Antibody variants against the CDK5RAP1 TRAM domain

The target is the TRAM domain of the mouse mitochondrial tRNA methylthiotransferase CDK5RAP1.

Target sequence: KTSVGCSQLVLVEGFSKRSTTDLCGRNDANLKVIFPDAEVEDITNPGLKVRAQPGDYVLVKITSASSQTLKGHILC

Starting antibody Fv, with its heavy chain (HC) and light chain (LC) each numbered sequentially: VH: QVQLQQWGAGLLKPSETLSLTCAVYGGSLSNAVHSWIRQPPGKGLEWIGEIDHEGYTSYNPSLKSRVTMSVDTSKNQFSLKVSSVTAADTAVYFCARFNQAQIALYVWGKGTTVTVSS VL: QSVLTQPPSASGTPGQRVSISCSGSSSKIGMDHVWWYQQLPGTAPKLLIFGKGRRPSGVPDRFSGSKSGTSASLAISGLRSEDEADYYCAAIDTSLNIGVFGTGTKVTVL

Every structure and binding outcome here is a computer prediction, not a measurement.

Step 1. If the HC Q102I variant were made, would it lose grip on the target?

Prediction: Yes, its grip is expected to loosen. In CDR-H3, HC Q102 hydrogen bonds to target D42 and the backbone of target I43. Isoleucine still rests against I43, but its side chain cannot form these bonds, which probably explains the loss. The starting design remains the parent, the best design so far and the one on which the next swap is made.

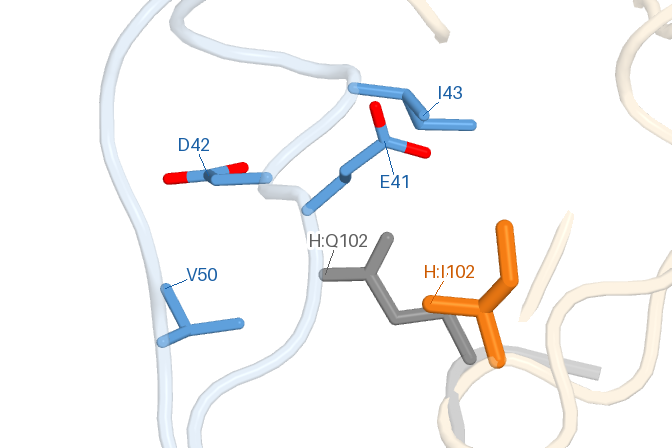
HC Q102I beside target E41, D42, I43 and V50, with the old side chain in gray, the new one in orange and target residues in blue. The close-ups each come from a single predicted structure, whose polar contacts are dashed; the description keeps to bonds found in a majority of the models.

Step 2. Relative to the parent, is HC I103M/LC N97S a tighter or a looser binder?

Prediction: Tighter. HC I103 in CDR-H3 touches target Y57 and V58, and the longer, flexible methionine also reaches L9 and L59. In CDR-L3, serine at LC 97 keeps the hydrogen bond to the backbone of target S7 and settles against that residue. Fuller hydrophobic packing is a plausible cause, though this step cannot separate the swaps. Both are carried forward.

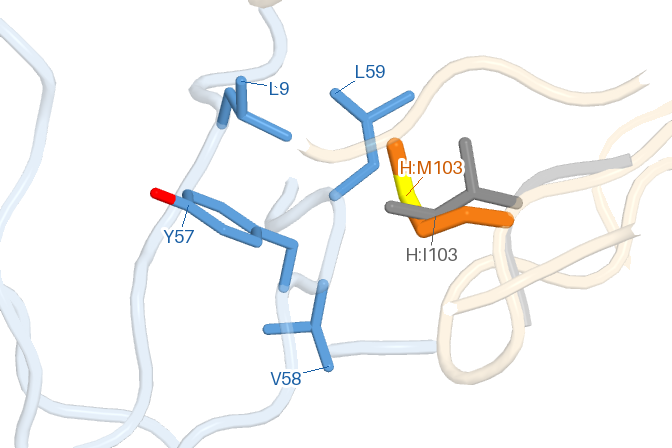
HC I103M with target L9, Y57, V58 and L59.

Step 3. Is HC N31L/LC S97W an improvement over the parent?

Prediction: No, it is a large setback. At HC 31 in CDR-H1, packing against target C76 gives way to a hydrogen bond between their backbones. Tryptophan at LC 97 spreads over target S7, Q8 and L9 but gives up serine's bond to the S7 backbone. A bulky ring may suit this polar spot poorly, although either swap could be responsible. Neither is kept.

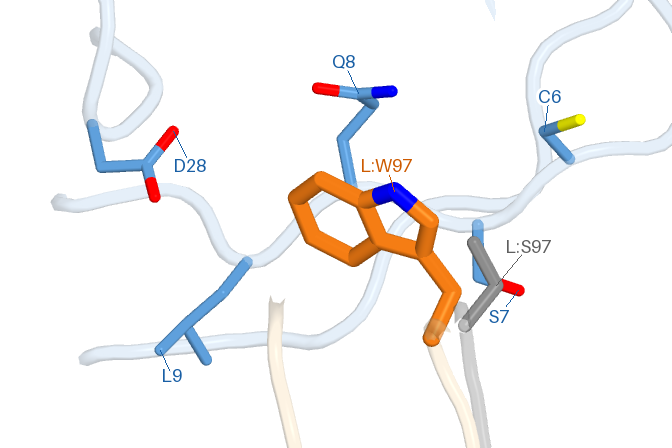
LC S97W with target C6, S7, Q8, L9 and D28.

Step 4. How would you describe the impact of LC D32V on binding?

Prediction: Negative, most likely. LC D32 in CDR-L1 lies against target Y57 and hydrogen bonds to it. Valine preserves the touch but has no polar group for the bond, which suggests that this tyrosine prefers a polar partner here. The aspartate stays.

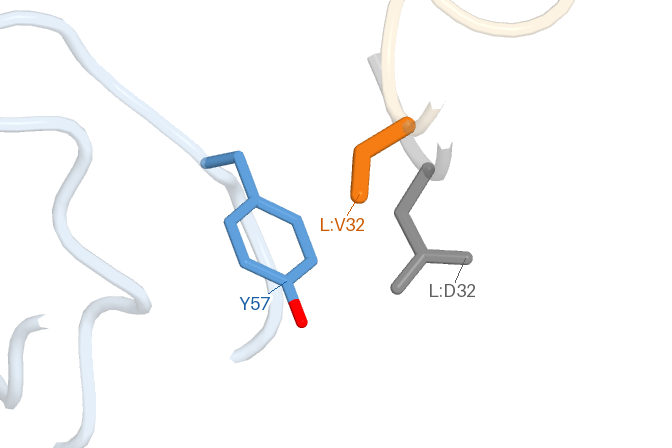
LC D32V with target Y57.

Step 5. If you introduce HC Y106M/LC D32E, does binding go down?

Prediction: Yes, it drops sharply. In the parent, HC Y106 in CDR-H3 hydrogen bonds to target E41 and leans on I43, while LC D32 bonds to target Y57. Methionine removes an aromatic ring, and glutamate pushes the acid group farther out. The variant cannot be placed reliably on the target, so its contacts offer no explanation. The parent stands.

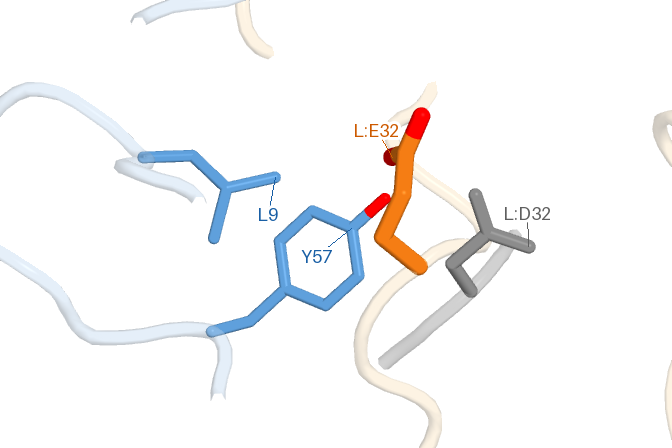
LC D32E laid onto the parent's pose, with target L9 and Y57.

Step 6. Would the HC N31L/HC R97A variant lose grip on the target?

Prediction: Yes, its modelled grip is far weaker. HC N31 touches target C76 in the parent, and HC R97, at the base of CDR-H3, forms a salt bridge with target E41. Alanine cannot supply that charge, which is a possible cause. However, no dependable complex emerges, and HC N31L also appears in step 3, so the blame stays open. Both swaps are dropped.

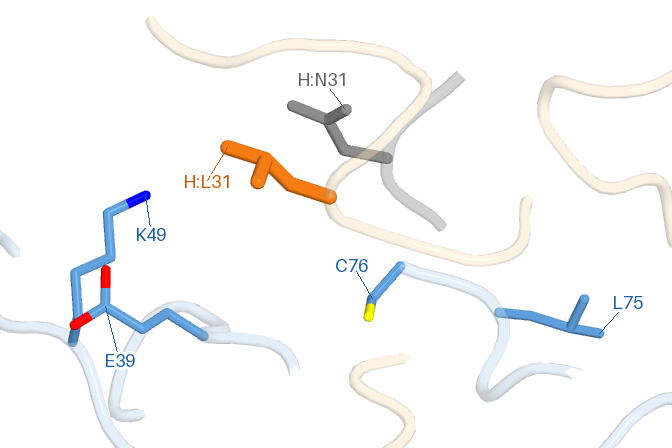
HC N31L with target E39, K49, L75 and C76.

Step 7. Does HC S30Y/LC F50N bind more tightly or more loosely than the parent?

Prediction: Much more loosely. HC S30 in CDR-H1 only grazes target L75, whereas the framework residue LC F50 presses against target I43. Losing that hydrophobic ring could hurt, as could fitting a tyrosine in place of a small serine. The variant's position is too uncertain to tell which, and the parent is unchanged.

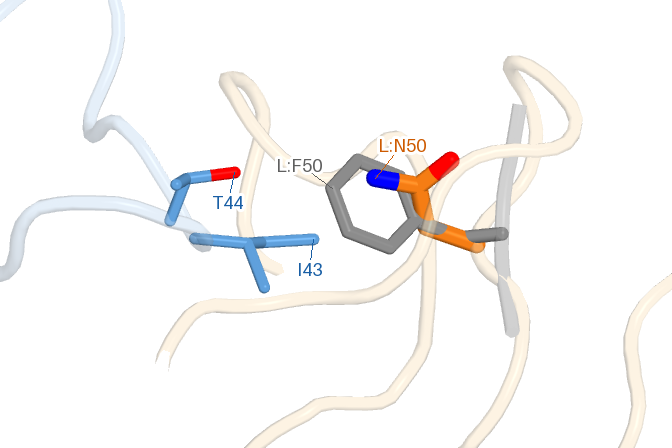
LC F50N laid onto the parent's pose, with target I43 and T44.

Step 8. Does LC G30E/LC R55K improve on the parent?

Prediction: No, it falls behind. Glutamate at LC 30 in CDR-L1 packs against target L9, which glycine hardly reaches. Lysine at LC 55 in CDR-L2 stays at the fringe of target T44, as arginine does. Nearby, LC D32 loses its hold on target Y57, so replacing the flexible glycine may disturb CDR-L1, though neither swap is tested alone. Both are set aside.

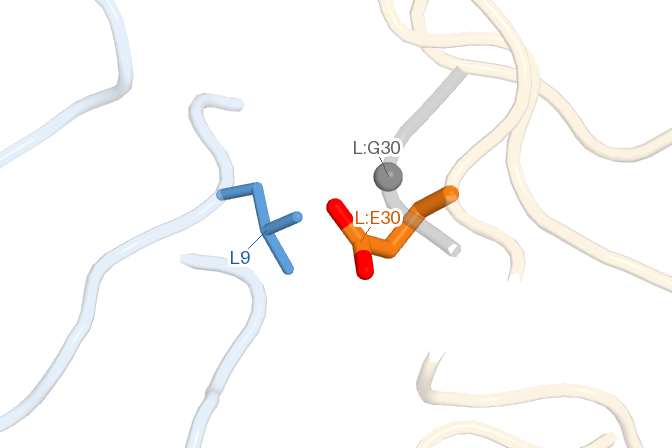
LC G30E with target L9.

Step 9. What effect does HC N31F have on binding?

Prediction: Probably a harmful one. Phenylalanine touches target C76 just as asparagine does, so the larger ring finds no new partner. Farther off, LC I92 loses its packing with target L59, and LC S97 with target S7. The local contacts do not explain the decline. The parent keeps its asparagine.

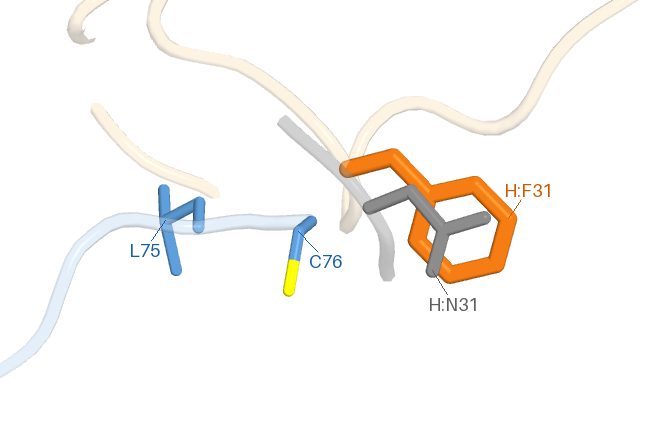
HC N31F with target L75 and C76.

Step 10. Does binding fall if you introduce HC Q100L/HC A101I?

Prediction: Yes, it falls. HC Q100 ties CDR-H3 to the target backbone through hydrogen bonds at L59 and L75. Leucine packs in the same area but makes none of those bonds. Isoleucine at HC 101 extends alanine's contact with target V40 to V50, R51, A52, V58 and I74, while LC D32 lets go of target Y57. The lost polar contacts may outweigh the added packing. The pair is not kept.

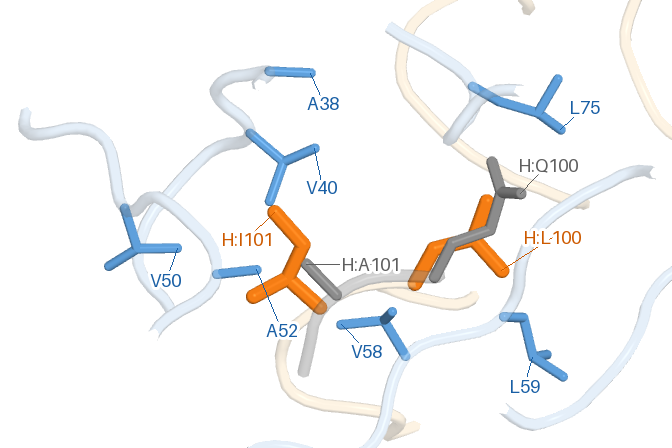
HC Q100L/HC A101I with target A38, V40, V50, A52, V58, L59 and L75.

Step 11. If HC V33L/LC T94V were made, would its hold on the target weaken?

Prediction: No, its hold is expected to tighten greatly. HC V33 in CDR-H1 scarcely reaches target L75, and the longer leucine packs against it. In CDR-L3, valine at LC 94 gives up threonine's hydrogen bond to target D28 but still sits against L9 and D28. Both swaps put more nonpolar surface next to a target leucine, which may explain the gain, though their shares are unknown. This variant becomes the parent.

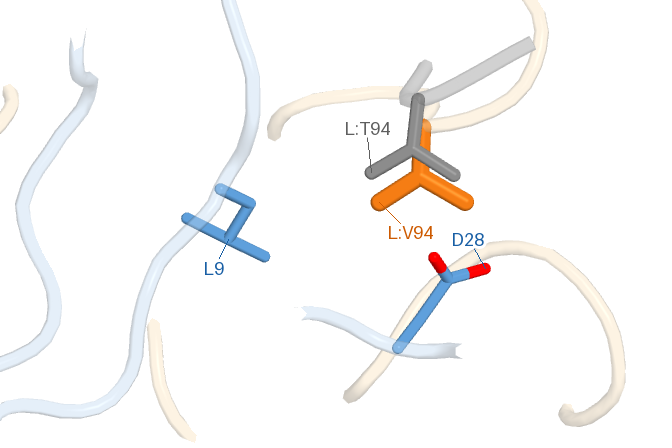
LC T94V with target L9 and D28.

Step 12. Compared with the parent, is LC R54I a tighter or a looser binder?

Prediction: Far looser. LC R54 in CDR-L2 forms a salt bridge with target D42 and a hydrogen bond with T44. Isoleucine, shorter and uncharged, makes neither and only brushes T44. So large a loss from a single swap suggests that this acidic target loop favors a long, positive partner here. The arginine stays.

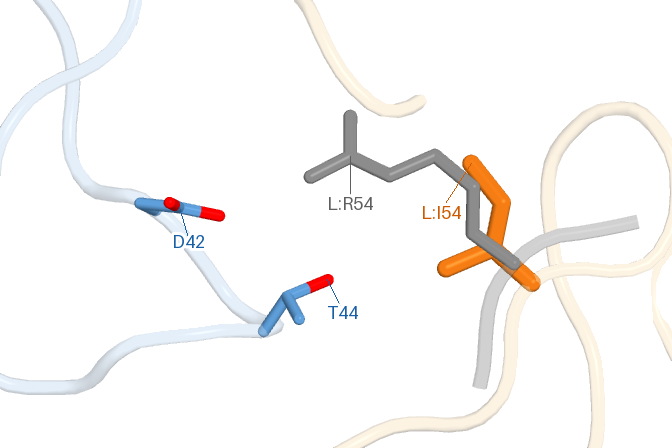
LC R54I with target D42 and T44.

Step 13. Is HC Y106R/LC S97N an improvement for binding the target?

Prediction: No, it is much worse. Arginine replaces the ring that meets target E41 and I43, and asparagine returns in place of the serine that bonds to target S7. There is no trustworthy structure from which to read new contacts. Because the starting design accommodates LC N97, suspicion leans toward HC Y106R, without proof. Neither swap goes forward.

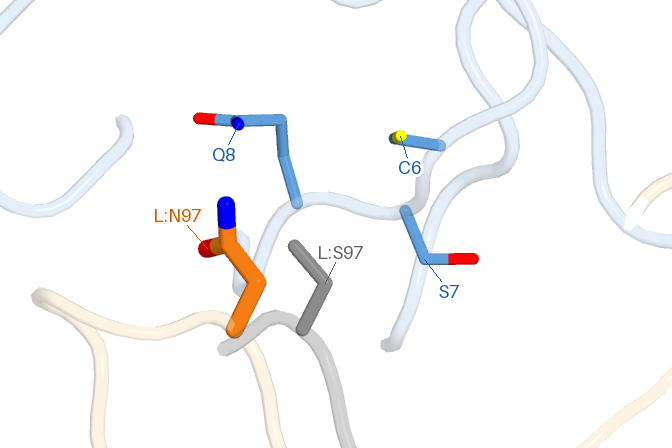
LC S97N laid onto the parent's pose, with target C6, S7 and Q8.

Step 14. How would you describe the impact of HC A32S?

Prediction: Negligible, most likely. HC A32 in CDR-H1 lies just at the edge of target L75, and serine makes only glancing contact with L75 and E41. Elsewhere, target K61 loses its salt bridge with HC E54 and gains packing from HC L33. Either small side chain seems acceptable at this peripheral position, and the parent retains alanine.

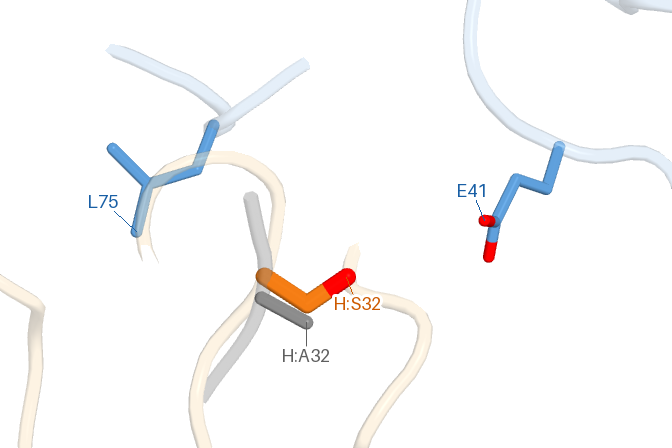
HC A32S with target E41 and L75.

Step 15. If you introduce HC N31S/LC S97N, does binding go down?

Prediction: No, it holds about steady. Serine at HC 31 maintains the contact with target C76. Asparagine at LC 97 loses the bond to the backbone of target S7 and only skims C6 and S7, and the salt bridge from HC E54 to target K61 disappears. Unless the swaps offset each other, neither bond appears essential. The parent stays as it is.

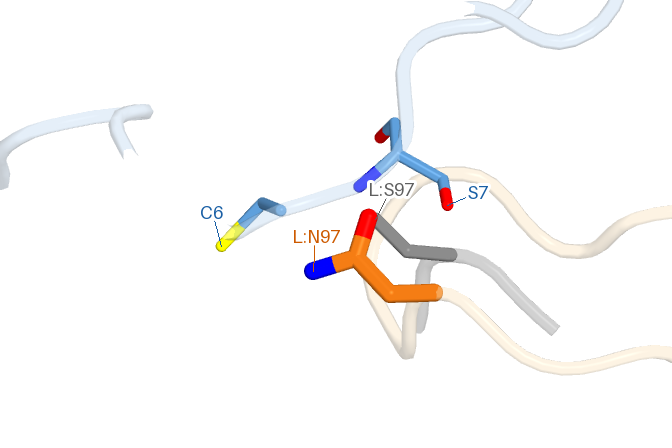
LC S97N with target C6 and S7.

Step 16. Would the HC Y106F variant lose grip on the target?

Prediction: No, its computed grip is about the same. Without the hydroxyl, phenylalanine cannot hydrogen bond to target E41, yet its ring lies against E41 and I43. Together with the methionine and arginine variants, each of which carries a second swap, this suggests that the ring matters more than the bond. Tyrosine remains in the parent.

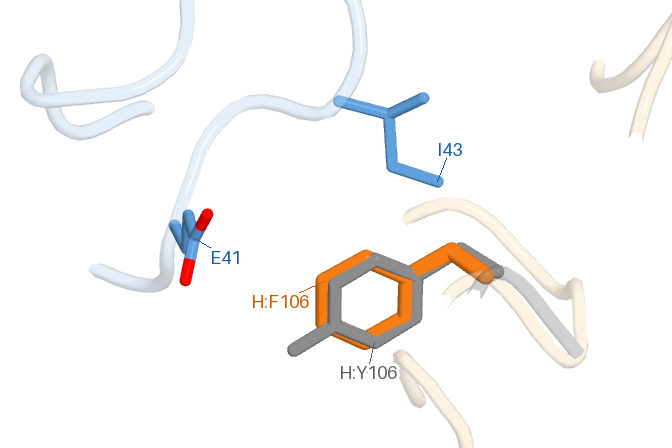
HC Y106F with target E41 and I43.

Step 17. Relative to the parent, does HC L33P/HC Y106F bind more tightly or more loosely?

Prediction: Far more loosely. Since HC Y106F alone changes little in this parent, the proline is the likely cause. It removes the leucine that packs against target L75, and its ring restricts the backbone and may distort CDR-H1. That remains an inference, as the variant settles into no convincing complex. The pair is dropped.

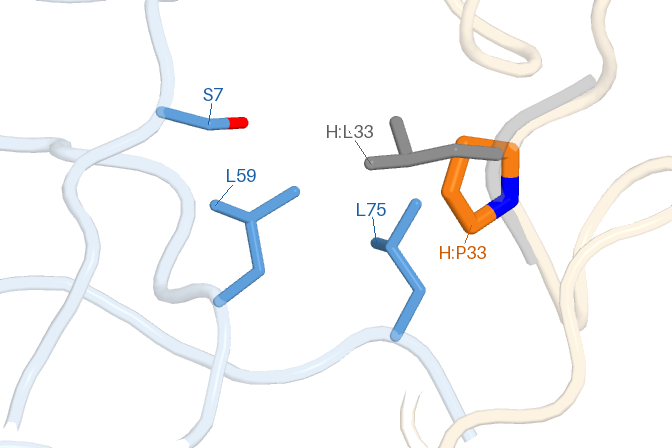
HC L33P laid onto the parent's pose, with target S7, L59 and L75.

Step 18. Is HC A101I an improvement over the parent?

Prediction: Yes, an improvement. Alanine touches only target V40, whereas isoleucine also reaches V50, R51, A52 and I74, apparently filling a largely hydrophobic pocket. The gain comes despite lost salt bridges from HC E54 to target K61 and from LC R54 to target D42. It also points to HC Q100L as the liability in step 10, although the parent differs there. The swap is kept.

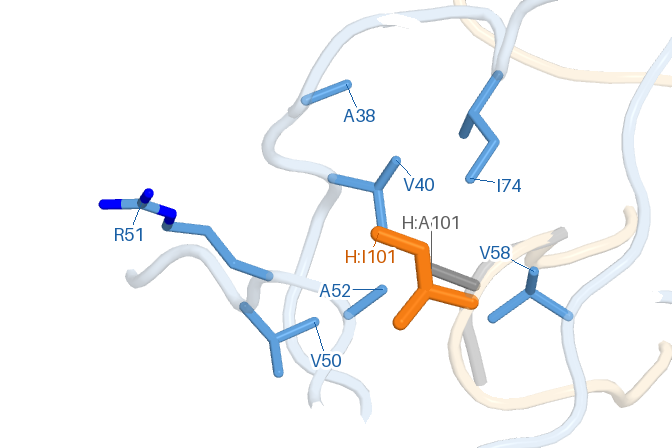
HC A101I with target A38, V40, V50, R51, A52, V58 and I74.

The best design overall is the step 18 variant. It carries HC V33L/HC A101I/HC I103M/LC T94V/LC N97S and is predicted to bind far better than the starting antibody.

Final sequence: VH: QVQLQQWGAGLLKPSETLSLTCAVYGGSLSNALHSWIRQPPGKGLEWIGEIDHEGYTSYNPSLKSRVTMSVDTSKNQFSLKVSSVTAADTAVYFCARFNQIQMALYVWGKGTTVTVSS VL: QSVLTQPPSASGTPGQRVSISCSGSSSKIGMDHVWWYQQLPGTAPKLLIFGKGRRPSGVPDRFSGSKSGTSASLAISGLRSEDEADYYCAAIDVSLSIGVFGTGTKVTVL

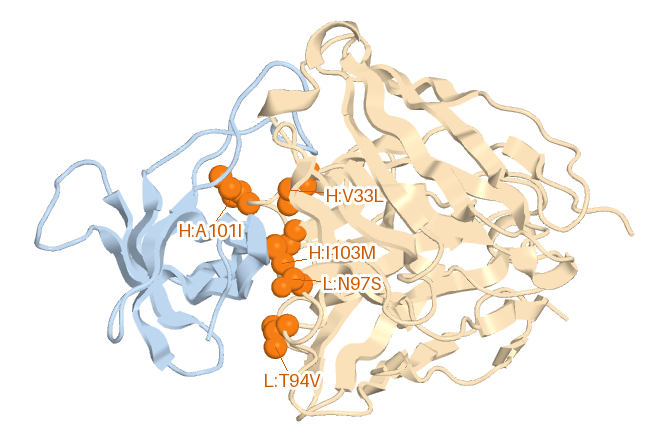
The whole final complex, with the target in pale blue, the antibody in pale orange and side chains that differ from the start as orange spheres.

For this target, the predictions favor an interface centered on CDR-H3, with hydrophobic side chains long enough to reach the target's nonpolar patches. Isoleucine at HC 101 suits the pocket around target V40, V50 and I74. Methionine at HC 103 spans target L9 and Y57 to L59, leucine at HC 33 meets target L75, and valine at LC 94 meets target L9, though the support for these last choices comes from paired swaps.

Around that packing, the predictions favor keeping polar partners: glutamine at HC 100 for the target backbone, glutamine at HC 102 and arginine at LC 54 for the target loop from D42 to T44, and aspartate at LC 32 for target Y57. HC 106 can be tyrosine or phenylalanine, either of which lays a ring against target I43. With less certainty, they also favor retaining HC R97 opposite target E41 and LC F50 against target I43. Serine or asparagine appears acceptable at HC 31 and LC 97.

The predictions argue against bulky residues at HC 31 and possibly LC 97, proline at HC 33, and nonpolar replacements for the polar partners above. More contact does not always improve modelled binding, and some hydrogen bonds prove dispensable. The favored designs add hydrophobic reach while preserving the bonds that CDR-H3 makes to the target backbone.